# Fitting a helical minibinder to DNA polymerase III subunit chi

How does a protein grip a patch that is greasy and polar at once? This site on the chi subunit of DNA polymerase III from Burkholderiales combines aromatic rings, acidic side chains and loops with exposed backbone. A binder must cover the nonpolar surface while finding partners for the polar groups it buries. Ours starts as a pair of helices totalling 63 residues.

Target sequence: MTLHVSFYSDAADPLHFACRLIRRALASGKPVGVCVDAAQATRLDELLWSFDAAEFIPHRRWDGATAPAPGEVLLVDDAARLPHRGLLLNLRDDMPSDALAFERVLEVIGQAPERVQAGRARYRVYQQSGAKLDHFSAAG

Starting binder: NREIRKLERKIKRIERNLKEAKRYERYAKKIKNKERAKRMHKLLKKLKEILKKLIKELKELKR

A model of the two together, with the target as the first chain:
């Protein structure tokens, strides 16, 4: 099975873009996890409650044990800890642990040069692993 | 009529989201996740307020 990786580059506000992307990813009916460091996880958790007054995205930080609700988005700092290998949205600079075991990886790349450079490094790793790669603009 | 249809679609979306949010609140209570249940209660109140406002707007546009 060939991993599919989608890069969303040039995001002015990566966390806000991630919220919209998570909404779309949930439409697939597949489980969705988010790999995000602890500081940004707090911000993302709050933003998922508030980014769109009319939207509802069930979500929580993964506790490692309690069975998730259908459609519940799980936030982790290490992708390997997810109880599924469906869709992974990556917001960290590091290569996600166990990335090749996921059905699909969504990479959101902000505008800061450090983030761009780290994203290019991950792109090369995915490419060398034989993943199918797509690129989209996250501008706007 | 375009404004009426746009508003009707938004109302339906809010009603669907309210239904799903009520289900998730019950789930959060079942697993004893007090923090999530509290956030869901707050969200449910907000969605109900939005729905009430939109229904009032729709009624006024249909006069």
């Amino acid at each position: 099975m060939t991993l599919h990786v989608s890069f969303y580059s040039d995001a002015a506000d990566p966390l806000h873009f991630a919220c919209r992307l998570i909404r779309r990813a949930l439409a697939s009916g597949k489980p969705v996890g988010v790999c995000v460091d602890a500081a940004q996880a707090t911000r993302l958790d709050e933003l998922l409650w508030s980014f769109d007054a009319a939207e509802f995205i069930p979500h929580r930080r993964w506790d490692g044990a309690t069975a998730p609700a259908p459609g519940e988005v799980l936030l982790v700092d290490d992708a390997a800890r997810l109880p599924h290998r469906g869709l992974l949205l990556n917001l960290r600079d590091d290569m996600p642990s166990d990335a090749l075991a996921f059905e699909r990886v969504l990479e959101v790349i902000g505008q800061a040069p450090e983030r761009v450079q780290a994203g290019r490094a991950r792109y090369r790793v995915y490419q060398q692993s034989g993943a199918k790669l797509d690129h989209f603009s996250a501008a706007g | 009529n375009r404004e009426i249809r746009k508003l009707e679609r938004k109302i339906k979306r809010i009603e669907r989201n309210l239904k799903e949010a009520k289900r998730y609140e019950r789930y959060a209570k079942k697993i004893k996740n007090k923090e999530r249940a509290k956030r869901m209660h707050k969200l449910l109140k907000k969605l109900k307020e939005i729905l009430k406002k939109l229904i009032k707007e729709l009624k006024e546009l249909k006069r």

All structures here are predicted, and every verdict on binding is computed from them rather than measured. Each variant adds a mutation to the best design so far, the incumbent, and is compared with it.

1. What does L47->Q do in the binder's second helix? Predicted affinity stays about the same. Leucine rests against target A54, whereas glutamine hydrogen-bonds to the backbone of target A53 and E55. The new bonds may only repay the cost of taking an amide out of water, and L47 stays.

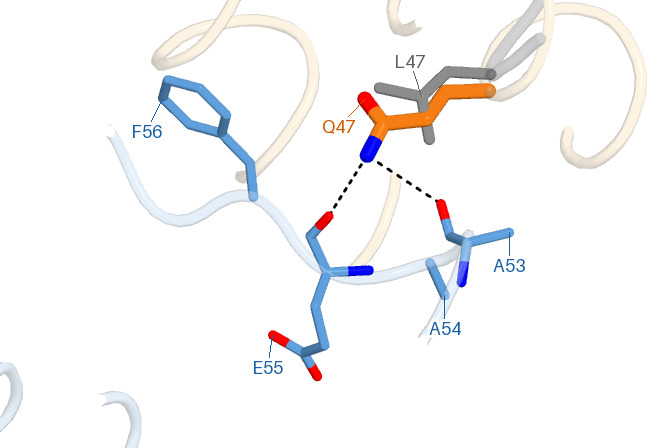
L47->Q near target A53, A54, E55 and F56, with the old side chain gray, the new one orange and target residues blue. Only one of the repeated predictions is pictured each time, with dashes for its possible hydrogen bonds; the text goes by what most predictions agree on, which may be fewer bonds.

2. How does I14->Y fare in the first helix? The variant is predicted to bind about as tightly as the incumbent. Isoleucine contacts target A54, and the larger tyrosine also reaches A53. Binder R13 gains a salt bridge to target D52, but binder E20 and A21 lose touch with target F56, and binder L47 with A54. Gains and losses seem to cancel, so I14 remains.

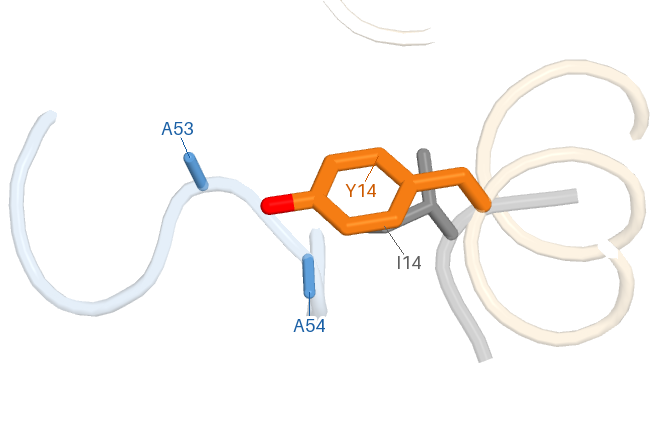
I14->Y beside target A53 and A54.

3. What happens with M40->Q in the second helix? Predicted affinity decreases sharply. Methionine lies against target W49 and F56, and with glutamine the binder can no longer be placed reliably. A polar amide is probably a poor neighbour for these rings, though there are no trustworthy contacts to confirm it. The mutation is dropped.

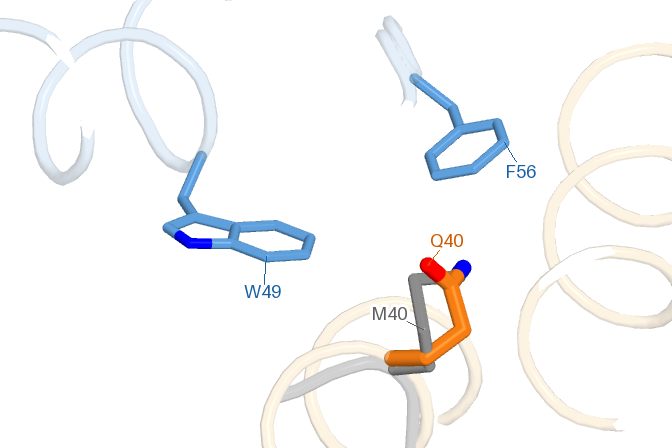
M40->Q laid onto the earlier design's pose, with target W49 and F56.

4. And N33->R, in the loop between the binder's helices? The modelled interface is no better or worse. Asparagine only grazes target R60. Arginine forms a salt bridge with target D63 but also brings its positive charge close to R60, which may offset the attraction. The incumbent keeps N33.

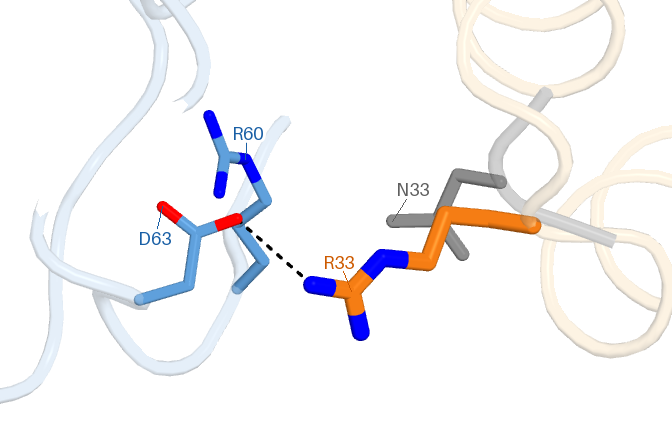
N33->R near target R60 and D63.

5. What comes of E20->F in the first helix? This variant is predicted to bind more weakly. Glutamate leans on target F56, so an aromatic replacement might seem a natural partner, yet the prediction settles on no dependable arrangement. The contacts cannot tell us why, and the variant is set aside.

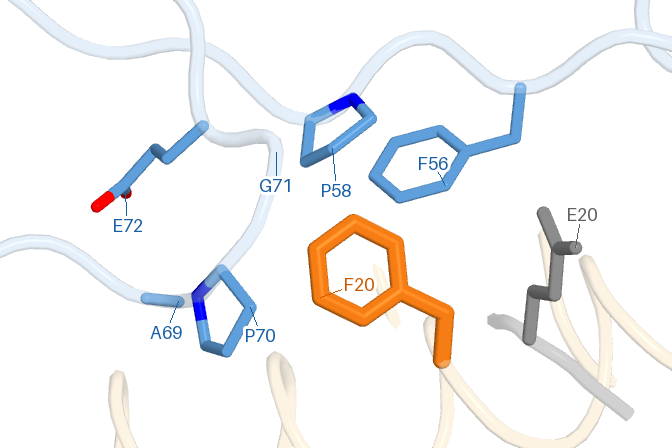
E20->F with target F56, P58, A69, P70, G71 and E72.

6. How does the second helix respond to R36->Y? Predicted binding holds steady. Arginine pairs with target D45, lies along W49 and hydrogen-bonds to the H59 backbone. Tyrosine gives up the salt bridge, keeps the other interactions and adds contact with target R60 and E72. It also forms a hydrogen bond to E72 as binder Y24 loses its own. This looks like an even trade, and R36 stays.

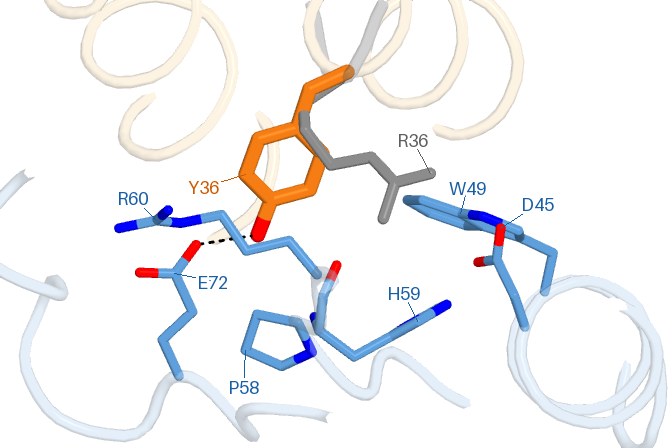
R36->Y among target D45, W49, P58, H59, R60 and E72.

7. What about the smaller substitution E20->T? It is predicted to diminish binding. Glutamate's contact with target F56 again gives way to an uncertain placement of the binder. Since a large ring and a small polar group both do worse, size alone is an unlikely cause. Glutamate may help through its charge or by steadying this lysine- and arginine-rich helix, and it is retained.

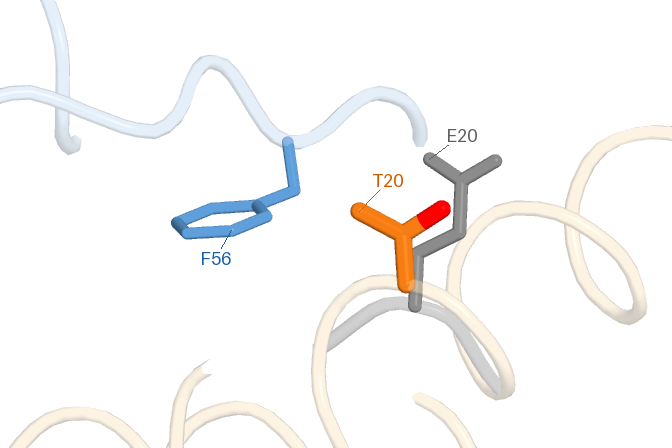
E20->T next to target F56.

8. What follows from A21->G, also in the first helix? Predicted affinity increases. Alanine's methyl group presses against target F56, while glycine hardly reaches it, and binder I50 loses contact with target A53. Fewer contacts do not explain a gain. Glycine usually destabilises a helix, but here it may leave the ring more room. This variant becomes the incumbent.

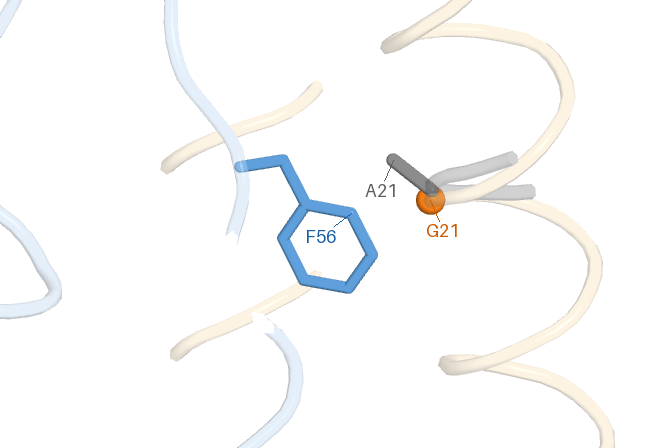
A21->G next to target F56.

9. Where does M40->F lead? The modelled interface deteriorates badly. Phenylalanine touches target W49 and F56 just as methionine does, but binder Y24 loses hydrogen bonds to target E72 and the H59 backbone, and binder Y27 loses its bond to target R60. New contacts, including a salt bridge from binder R36 to E72, do not compensate. The rigid ring may be too bulky, shifting its neighbours, and it is not kept.

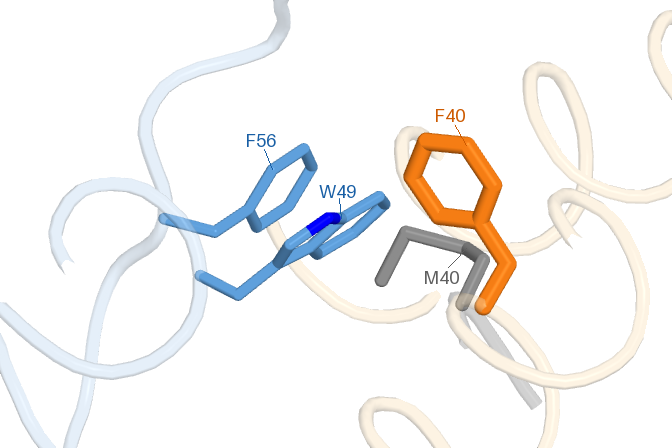
M40->F against target W49 and F56.

10. Does L44->I matter in the second helix? Predicted affinity is essentially unchanged. Neither isomer makes lasting contact with the target, so moving the branch point has little to act on. Binder I50 regains its contact with target A53 to no evident benefit, and L44 remains.

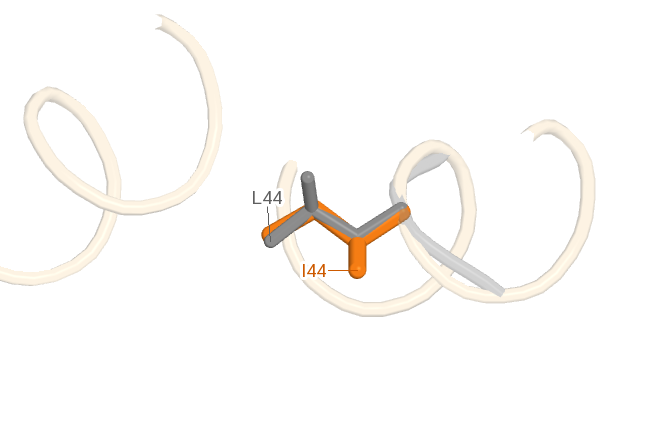
L44->I, with no target residue close enough to draw.

11. What is the effect of its neighbour, L43->K? The variant is predicted to bind far more tightly. Leucine offers only nonpolar contact with target W49 and F56. Lysine still lies along W49, and it hydrogen-bonds to the backbone of target W49, A53 and E55, while binder I50 returns to A53. The likely advantage is lysine's dual nature: its carbon chain covers the tryptophan, and its charged tip satisfies carbonyl oxygens that leucine cannot. K43 joins G21 in the incumbent.

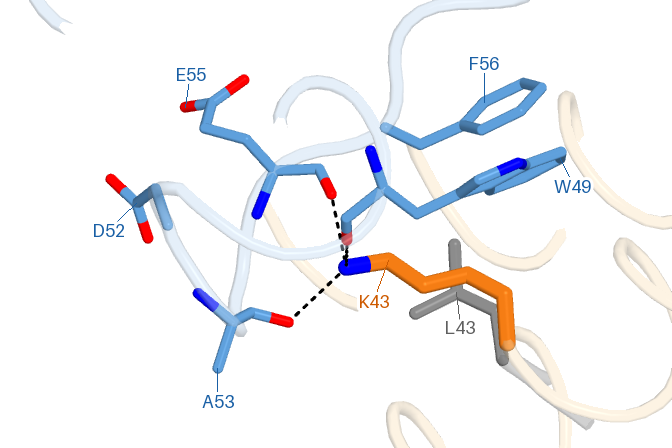
L43->K with target W49, D52, A53, E55 and F56.

12. What changes with R39->K, a helical turn away? Very little, as predicted binding stays level. In this comparison both side chains rest on target W49. Each supplies a long carbon chain and a positive charge, which probably makes them interchangeable here. R39 is kept.

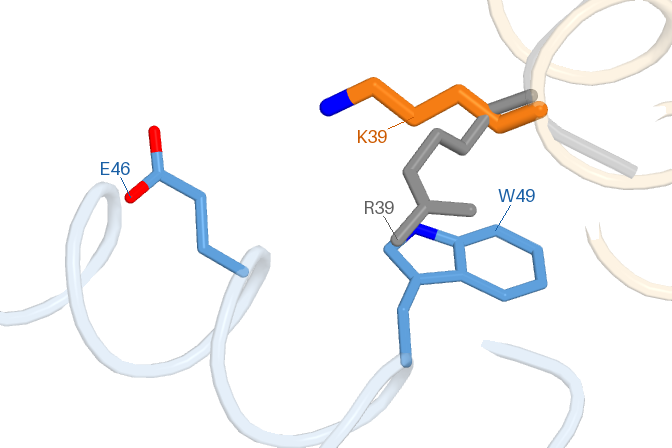
R39->K near target E46 and W49.

13. How does I14->T compare? The modelled interface is about as good as before. Threonine only brushes target A54, which isoleucine contacts fully, but binder I50 now reaches A54 and binder K43 adds a bond to the backbone of target D52. With both tyrosine and threonine tolerated, position 14 appears undemanding. Isoleucine stays.

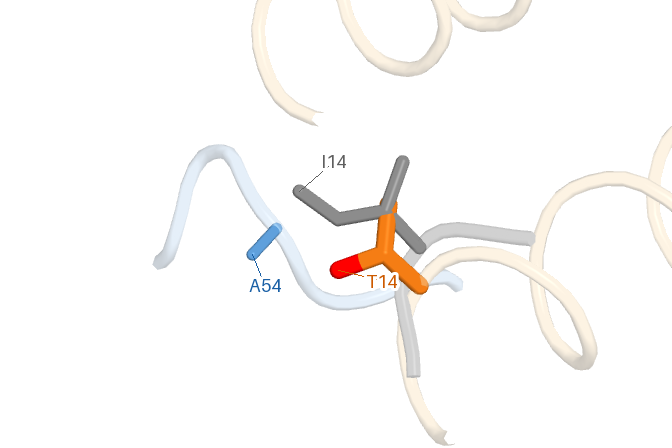
I14->T beside target A54.

14. And K10->R, earlier in the first helix? Predicted affinity hardly moves. Lysine skims target A54, and arginine finds no consistent partner. Exchanging positive side chains at the fringe of the site seems to matter little, so the incumbent stands.

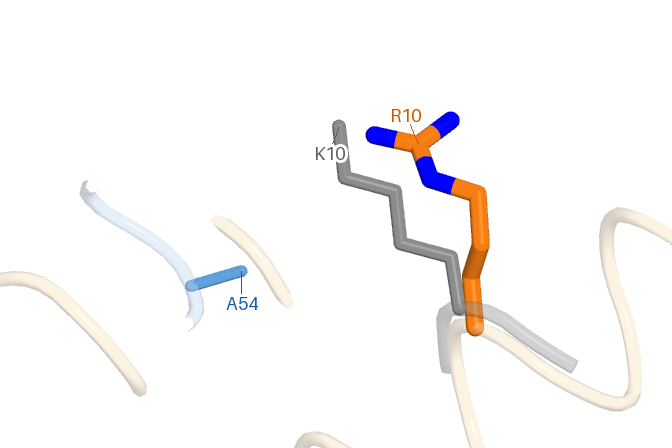
K10->R near target A54.

15. What does K32->R do in the binder's loop? It is predicted to leave binding much as it was. Neither side chain engages the target persistently, and the charge is conserved, so the interface presumably sees little difference. K32 remains.

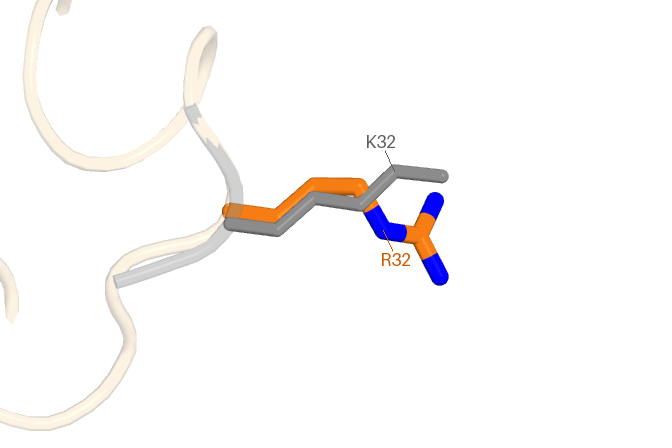
K32->R, with no target residue near enough to show.

16. How does M40->A turn out? It is predicted to boost binding. Methionine touches target W49 and F56, and alanine only F56. Binder K43 and L47 now reach F56, and K43 gains a bond to the target D52 backbone. Meanwhile binder N17 and E20 let go of F56, and binder Y27 loses a hydrogen bond to target E72. A small nonpolar residue may let the second helix settle closer, which fits the losses with polar glutamine and bulky phenylalanine. The benefit could depend on K43, which those variants lack. A40 is carried forward.

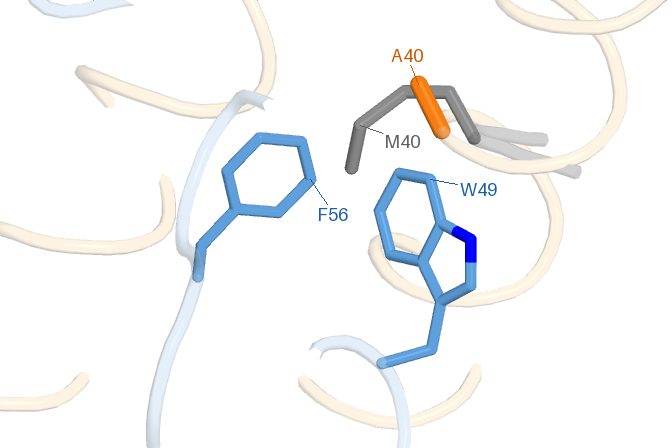
M40->A with target W49 and F56.

17. What results from Y27->F in the first helix? Predicted affinity is about equal to the incumbent's. Removing the hydroxyl removes hydrogen bonds to the backbone of target A67 and A69, but the ring still covers P68 and A69. That suggests the ring matters more than those bonds. Y27 is retained.

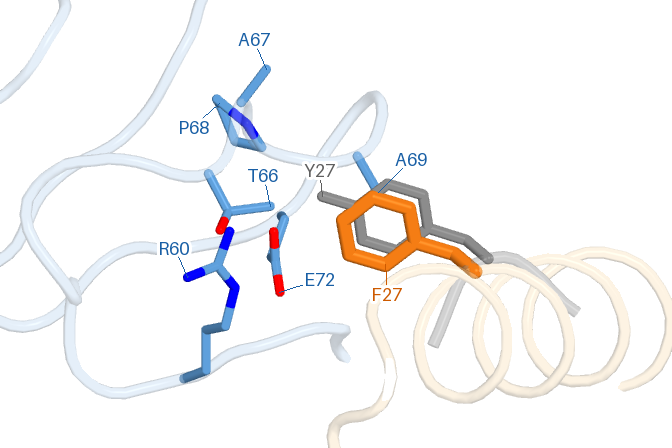
Y27->F among target R60, T66, A67, P68, A69 and E72.

18. What does N17->L bring to the same helix? The variant is predicted to bind neither more tightly nor more weakly. Asparagine hydrogen-bonds to the target A54 backbone, whereas leucine nestles against E55 and F56. Binder R13 picks up a backbone bond to A54 while losing its salt bridge to target D52. The exchange seems balanced, and N17 stays.

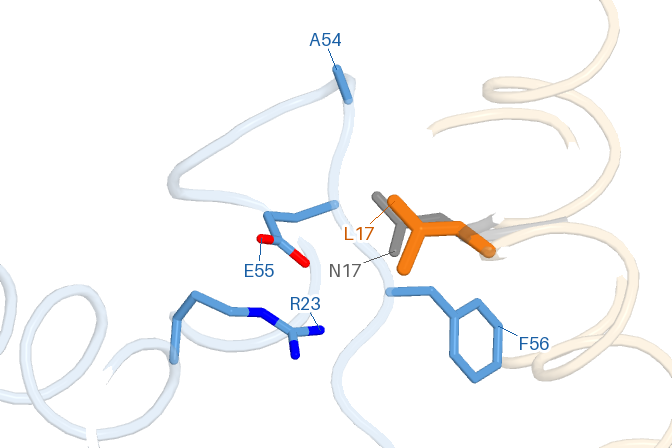
N17->L with target R23, A54, E55 and F56.

The best design combines A21->G, L43->K and M40->A. Its modelled interface is confident, and it is predicted to bind far more tightly than the starting binder.

Final binder: NREIRKLERKIKRIERNLKEGKRYERYAKKIKNKERAKRAHKKLKKLKEILKKLIKELKELKR

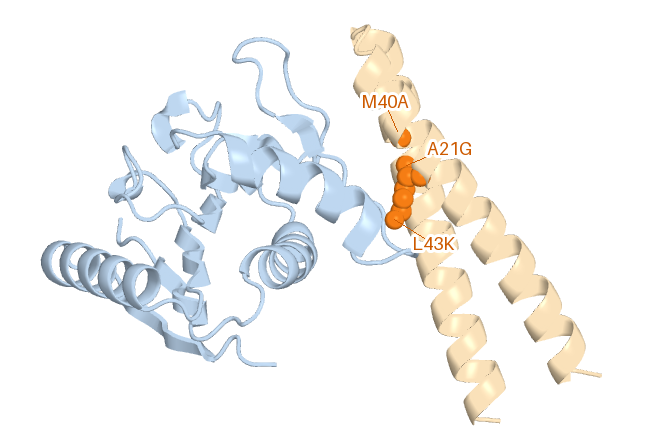
The final complex, with the target pale blue, the binder pale orange and side chains that differ from the start as orange spheres.

So what does this target want? The predictions favor room around target W49 and F56, with glycine at binder position 21 and alanine at 40. Above all, they favor lysine at 43, which lies across both rings and donates hydrogen bonds to the backbone of target W49, D52 and E55.

Around that centre, binder Y24 contacts target F56 and P58 and bonds to H59 and E72, while an aromatic ring at 27 covers target P68 and A69. Binder R13, R36 and R39 meet the target's acids: D52 and E55, D45, and E46, respectively. Tyrosine also serves at 36, and lysine at 39. Binder I14, L47 and I50 line the target's A53 and A54, though 14 and 47 accept polar residues too.

The predictions argue against glutamine or phenylalanine at 40, and against replacing E20 with phenylalanine or threonine. They offer little reward for conservative swaps at the fringe, or for new contacts that come at the price of existing ones.